Side-chain replacements in a minibinder against the HicA toxin

The starting design was a 67-residue minibinder that laid two helices across a largely helical surface of HicA, the toxin of a toxin-antitoxin system from Microbacteriaceae. All structures here were computed rather than measured, so every effect on binding is a prediction.

The target sequence: MAAPQNITPDSRQILDQIEYHATTHKIGWNDLVTMLKEVAEVEESHGGGKIDVHLGNQRLEIRRPDGVPVSEATVLEVRRMFKHAGWMG

The starting binder: MSLEELAMHMLSFLAYMQKEMLRAAEKEKSEEGKREKRREAREFAKNFFKAWMKLEKELERAEAAAS

Co-folded model of the target and the binder:
């Protein structure tokens, strides 16, 4: 009775795609910013050290990490922003 | 799998897919073609995030049922 057996085929397929494709499970700053610019309003600082993201009634400031991938804390903030902006449908 | 691990995987995959879809848009010869490909990329991101939240709900329900 594993938890995966209680999910829909579509959700299973997503998990398979993530497992198959993800090699490092890390996000670079430029990739994150590029994705956010496509779906939200993004204002970049002059030095490129931070962004202010606006999506619906949600606002999020994200600082560029020095020489490392985007942190888990930042990923969860982005997730929360999308969830509360009503992208849930 | 923890919420943090899932979120890292899901957002990483989304960012990767967006990058590839926007590269495809850059190859379009017309501005209309570029706009259409960018629209498709935005729709993918929206649909993927919806699927991500659905997956979280399904995993949550499965864990609750196992308790």
């Amino acid at each position: 009775m594993a938890a995966p057996q209680n999910i829909t085929p579509d959700s299973r397929q997503i998990l398979d795609q993530i497992e198959y494709h993800a090699t490092t499970h890390k996000i670079g700053w430029n990739d994150l910013v590029t994705m956010l610019k496509e779906v939200a309003e993004v204002e970049e600082s002059h030095g490129g050290g931070k962004i202010d993201v606006h999506l619906g009634n949600q606002r999020l400031e994200i600082r560029r990490p020095d020489g490392v991938p985007v942190s888990e804390a930042t990923v969860l903030e982005v997730r929360r922003m999308f969830k509360h902006a009503g992208w849930m449908g | 799998m923890s919420l943090e691990e899932l979120a890292m995987h899901m957002l990483s995959f989304l960012a990767y897919m967006q990058k590839e879809m926007l590269r495809a848009a850059e190859k379009e010869k017309s501005e209309e073609g570029k706009r259409e490909k960018r629209r498709e990329a935005r729709e993918f991101a929206k649909n993927f995030f919806k699927a991500w939240m659905k997956l979280e709900k399904e995993l949550e329900r499965a864990e609750a049922a196992a308790s």

On the binder's first helix, Leu11 sat among the target's Ile27, Met35, Val75 and Val78, while Met10 and Phe13 covered target Ile18. On the second, Phe49 lay against the target's Phe82, Lys83 and Trp87. Salt bridges reached the target's Asp31, Glu38 and Arg79. Each mutant was made from the best design so far, called the parent, and compared with it.

1. Phe13Leu with Phe48Leu, versus the parent, gave weaker predicted binding. The binder's Phe13 had rested on target Ile18 and His21, whereas the smaller leucine found no lasting partner. Position 48 only grazed target Ile14 with either side chain. Elsewhere, binder Leu3 left target Leu76 and Arg79, and binder Met53 left target Met88. This mutant alone could not divide the blame between the two replacements.

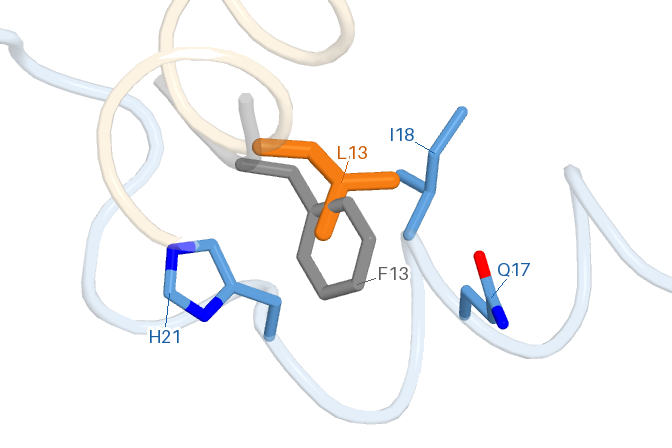
Phe13Leu beside target Gln17, Ile18 and His21, with the old side chain in gray, the new one in orange and the target's residues in blue. Dashes in these pictures mark polar contacts in a single prediction; a bond that most other predictions lack is treated as absent in the text.

2. Phe48Leu on its own made the binder bind worse in the model. The glancing contact with target Ile14 remained, but binder Leu3 and Met53 lost the same contacts as in the double mutant. The ring may have helped set the position of the binder's helices. Since this replacement sufficed for a decline, the cost of Phe13Leu remained unknown.

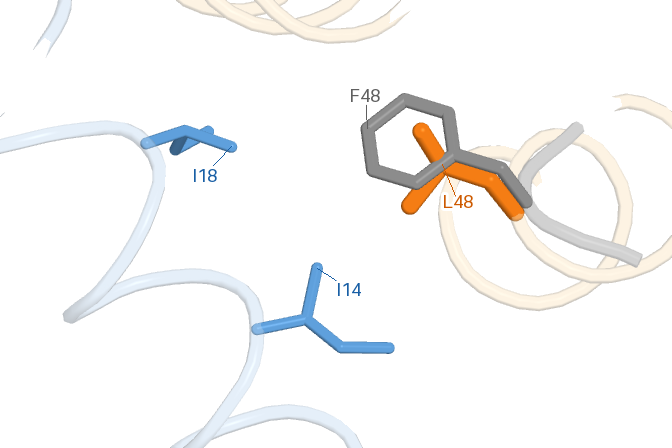
Phe48Leu with target Ile14 and Ile18.

3. Leu11Phe was predicted to render the binder far less potent at binding than the parent. Leucine had occupied the hydrophobic patch formed by target Ile27, Met35, Val75 and Val78. Phenylalanine kept the last three but traded Ile27 for Arg79, and neighboring contacts rearranged, with binder Met10 leaving target Ile14. The patch probably suited a branched side chain and could take a larger, rigid ring only by shifting the helix.

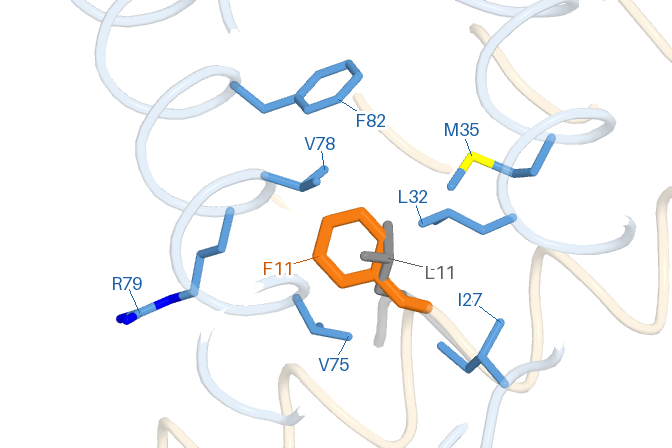
Leu11Phe among target Ile27, Leu32, Met35, Val75, Val78, Arg79 and Phe82.

4. For the mutant with Leu3Gln and Phe13Pro, computed affinity declined sharply. Binder Leu3 had lain against target Leu76 and Arg79, but glutamine only brushed the arginine. Proline hardly reached target Ile18, and the adjacent binder residues Ser12 and Leu14 came away from target Ile27 and Met35. Proline cannot donate a backbone hydrogen bond and may have distorted the first helix, although its effect was not isolated.

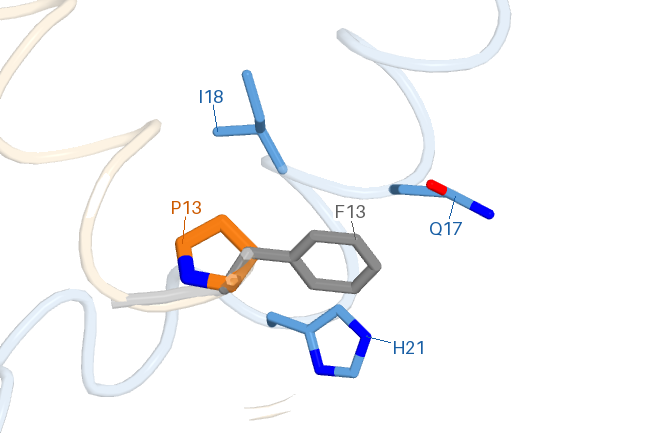
Phe13Pro opposite target Gln17, Ile18 and His21.

5. Tyr16Phe retained roughly the parent's predicted affinity. Either ring leaned on target His21, which suggested that the hydroxyl added little. Binder Arg42 lost its salt bridge to target Glu38, and binder Leu3 its contact with target Leu76, at no evident net cost. The replacement was not carried forward.

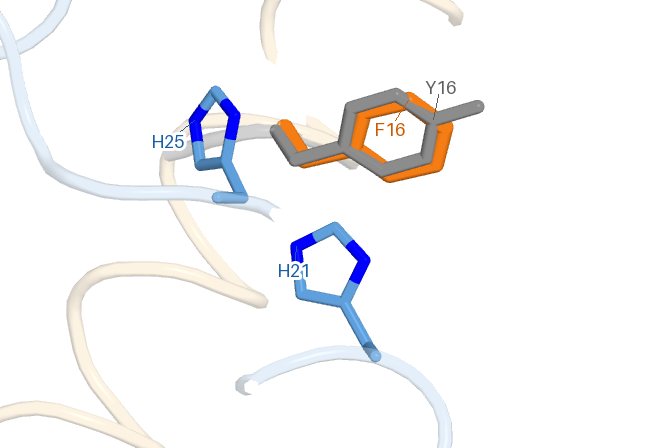
Tyr16Phe near target His21 and His25.

6. With Ala62Phe in place, the binder was expected to bind far worse. Alanine, near the end of the second helix, had just skimmed target Asn6. Phenylalanine reached target Ala3 and Pro4, while binder Leu3 lost both its partners. A ring against the target's possibly mobile N-terminus may have been a poor exchange, though the contacts did not explain so large a drop.

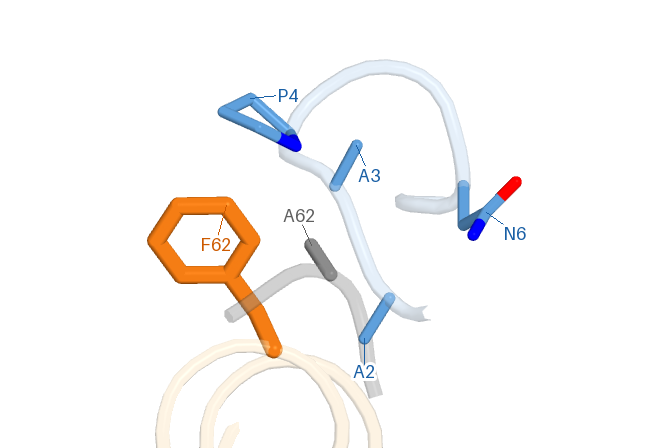
Ala62Phe with target Ala2, Ala3, Pro4 and Asn6.

7. Lys57Tyr, set against the parent, came out about equivalent in predicted binding. Neither side chain on this part of the second helix held a consistent contact with the target, which probably explained why swapping a charge for a ring mattered so little. Binder His9 picked up target Ala22, but the parent stayed as it was.

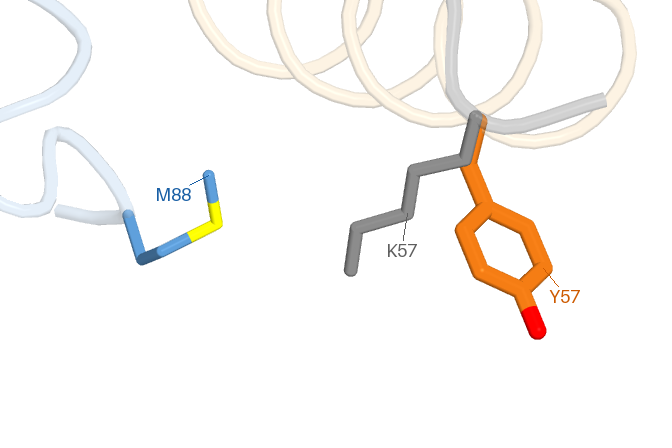
Lys57Tyr shown with target Met88.

8. Ala7Leu made the design a poorer binder in the prediction. Alanine had sat just within reach of target Val75, Leu76 and Arg79, and leucine pressed against all three. However, binder Leu3 and Glu4 both lost target Leu76, and Leu3 also lost target Arg79. The added bulk seemed to prop the start of the helix away from the target, gaining local contact at its neighbors' expense.

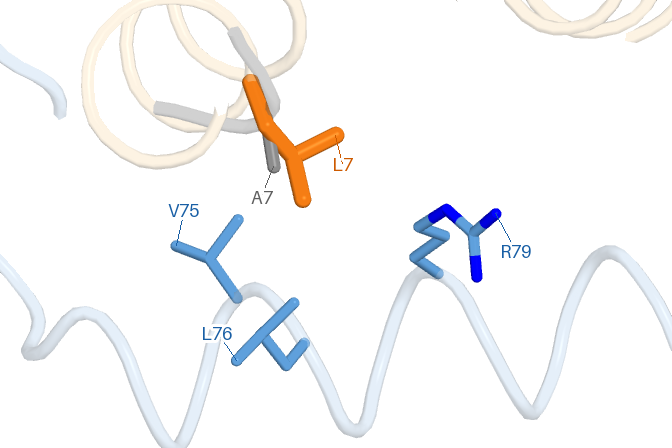
Ala7Leu facing target Val75, Leu76 and Arg79.

9. Glu4Asp and Ala15Arg together appeared, by computation, to render the binder far less potent at binding. In the parent, binder Glu4 had touched target Leu76, and binder Ala15 had lain against target Asp31. The mutant could not be placed reliably, so its contacts were unknown. Arginine might look like a natural partner for aspartate, but there may have been room only for a small residue. The shorter side chain at position 4 could also have contributed.

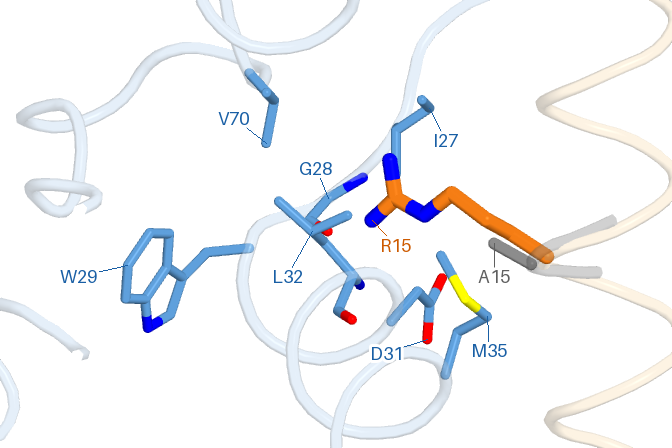
Ala15Arg laid onto the parent's pose, with target residues including Ile27, Trp29, Asp31, Leu32 and Met35.

10. For the Glu4Met mutant, modelled affinity declined. Methionine kept the contact with target Leu76 and added target Glu72, while binder Leu3 slipped off target Leu76. Those changes did not clearly account for the result. Glutamate often stabilizes the first turn of a helix, and losing that effect was one possible cause.

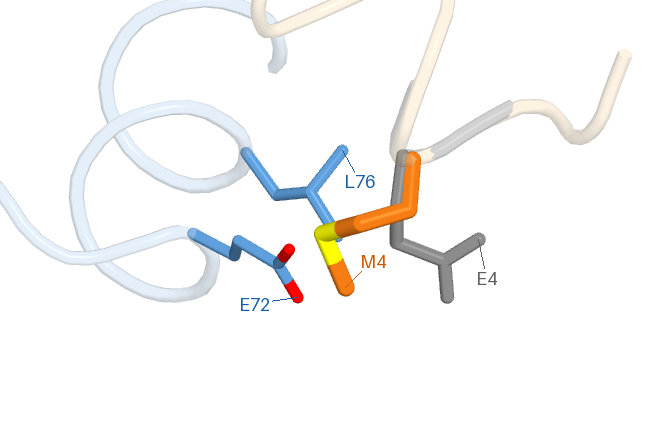
Glu4Met alongside target Glu72 and Leu76.

11. His9Tyr with Leu55Ile left predicted affinity about where the parent had it. Tyrosine still lay against target Ile18 and His25 but lacked histidine's hydrogen bond to the latter. On the second helix, isoleucine kept target Ser11 and Leu15 and added Ile14. Either both replacements were tolerated or their effects cancelled, and neither was kept.

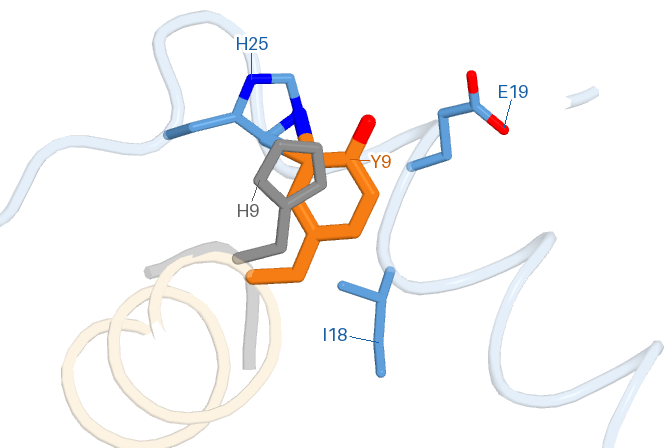
His9Tyr with target Ile18, Glu19 and His25.

12. With Glu58Ala in place, the modelled binder plausibly bound about as well as before. Glutamate had made hydrogen bonds to the backbone and side chain of target Thr8 and to target Ser11, whereas alanine kept only a contact with target Ile7. Such bonds compete with water and may have been worth little overall. New contacts, including binder Trp52 against target Met88, could also have compensated. The parent was retained.

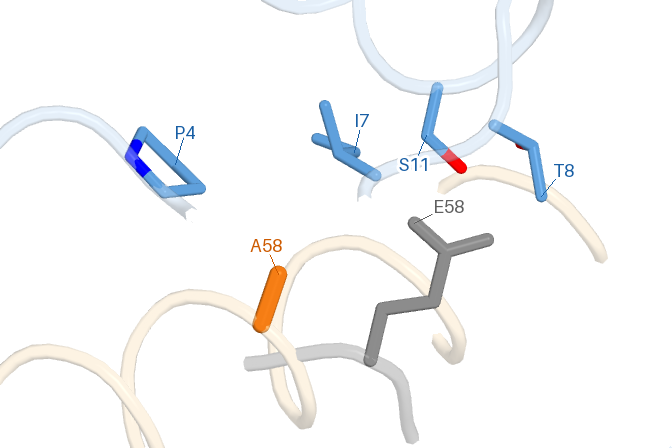
Glu58Ala near target Pro4, Ile7, Thr8 and Ser11.

13. Gln18Met, versus the parent, gave stronger predicted binding. On the first helix, glutamine had rested on target Met35. Methionine kept that contact and extended to target Glu38, against which binder Arg38 now also settled. A flexible, nonpolar side chain probably matched the target's methionine and the carbon stem of its glutamate better than a polar amide had. This mutant became the parent.

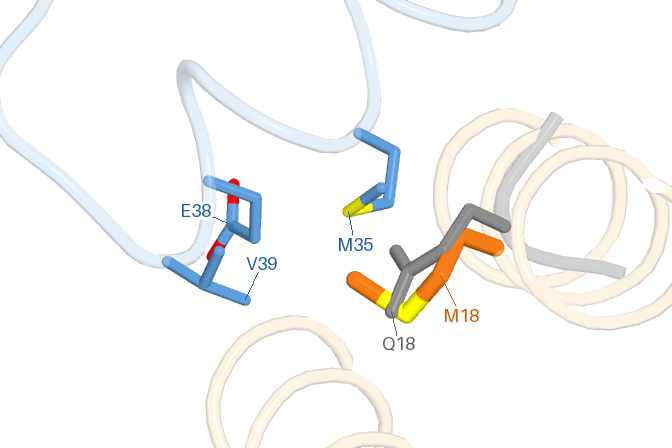
Gln18Met beside target Met35, Glu38 and Val39.

14. Ser12Gly with Glu58His made the binder bind far worse in the model. In the new parent, binder Ser12 had hydrogen-bonded to target His21 and touched target Ile27, while binder Glu58 had bonded to target Thr8 and Ser11. No trustworthy arrangement emerged for the mutant. Glycine removes the side chain and tends to loosen a helix, making it a reasonable suspect, but tolerance of alanine at position 58 did not clear the bulkier histidine.

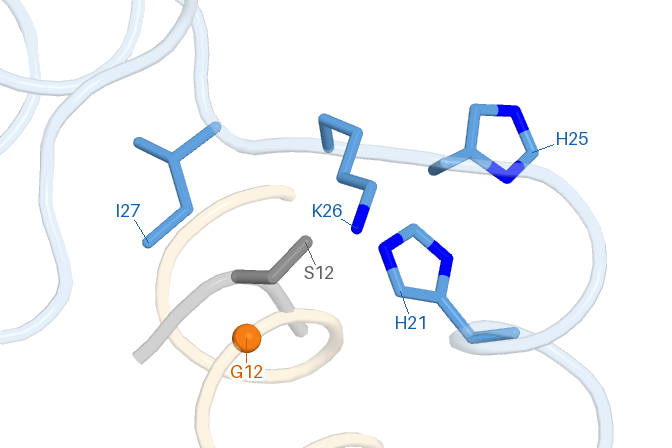
Ser12Gly laid onto the parent's pose, with target His21, His25, Lys26 and Ile27.

15. Glu56Asp was predicted to leave the binder far less potent at binding than the parent. Both acids formed a salt bridge from the second helix to target Arg79, and the only other change was a new contact between binder Ala51 and target Ile14. The contacts therefore did not explain the loss. Aspartate is one carbon shorter and less suited to helices, so it may have held the bridge under strain.

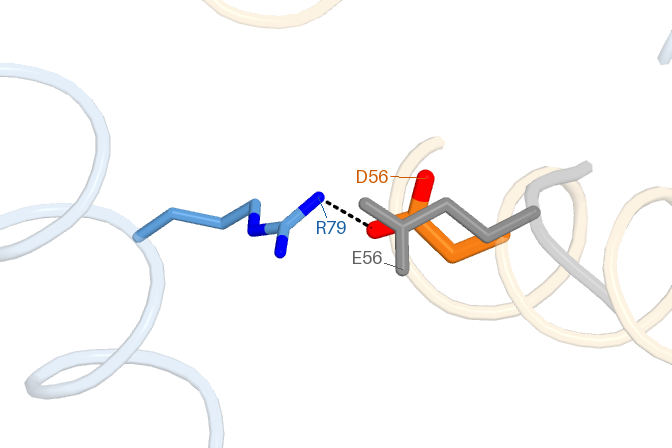
Glu56Asp opposite target Arg79.

16. For the mutant with Met8Thr and Phe13Tyr, predicted affinity improved. Binder Met8 had lain against target Glu72 and Val75, which the shorter threonine only grazed. Tyrosine preserved the ring's contacts in the parent, with target Gln17, Ile18 and His21. Nearby, binder Ser12 gained hydrogen bonds from its backbone to target His21 and to the backbone of target Ile27, and binder Ala15 also met that isoleucine. The first helix seemed to have seated better, though neither replacement could be credited alone. Both were kept.

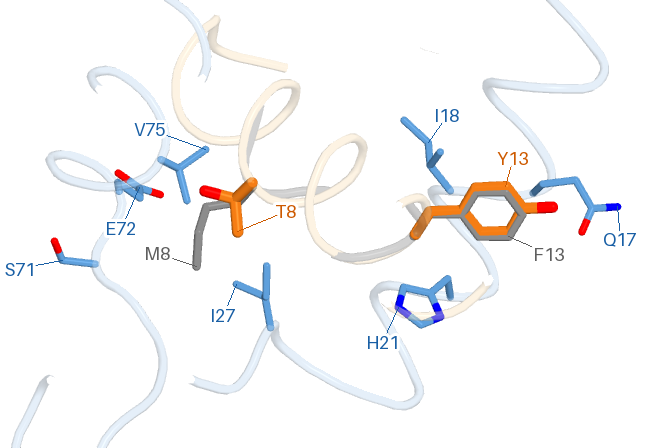
Phe13Tyr and Met8Thr with target Gln17, Ile18, His21, Ile27, Ser71, Glu72 and Val75.

The best design thus carried Met8Thr, Phe13Tyr and Gln18Met. It was predicted to bind far better than the starting design, and its interface was modelled with confidence.

The final binder: MSLEELATHMLSYLAYMMKEMLRAAEKEKSEEGKREKRREAREFAKNFFKAWMKLEKELERAEAAAS

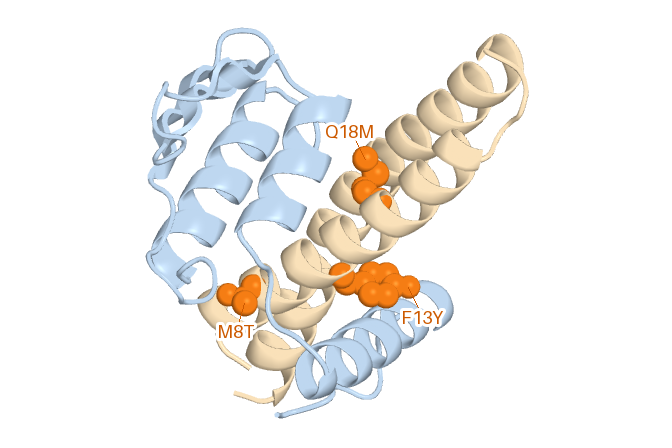
The whole final complex, with the target in pale blue, the binder in pale orange and the side chains that differ from the start as orange spheres.

What, then, did this target want? The predictions favored a closely seated first helix, with leucine at binder position 11 in the hydrophobic patch around target Ile27, Val75 and Val78, and methionine at position 18 across target Met35 and Glu38. The best design paired an aromatic Tyr13, over target Ile18 and His21, with the compact Thr8. It kept small residues at binder positions 7, 12 and 15, with serine at 12 supplying hydrogen bonds.

On the second helix, the predictions favored keeping binder Phe48, despite its scant contact, and glutamate at 56 opposite target Arg79. Binder Phe49, Trp52 and Met53 covered the target's C-terminal region, while binder Lys19 paired with target Asp31 and binder Arg38 and Arg42 with target Glu38, although none of these was varied. Binder positions 16, 57 and 58, and 9 and 55 as a pair, tolerated the replacements tried.

The predictions argued against extra bulk at binder positions 7, 11 and 62, methionine at 4 and a shorter acid at 56. Less certainly, since they came in double mutants, they also disfavored proline or glycine in the middle of the first helix and arginine at 15. Added contact was no guide by itself, as several larger side chains touched more of the target while predicted binding fell.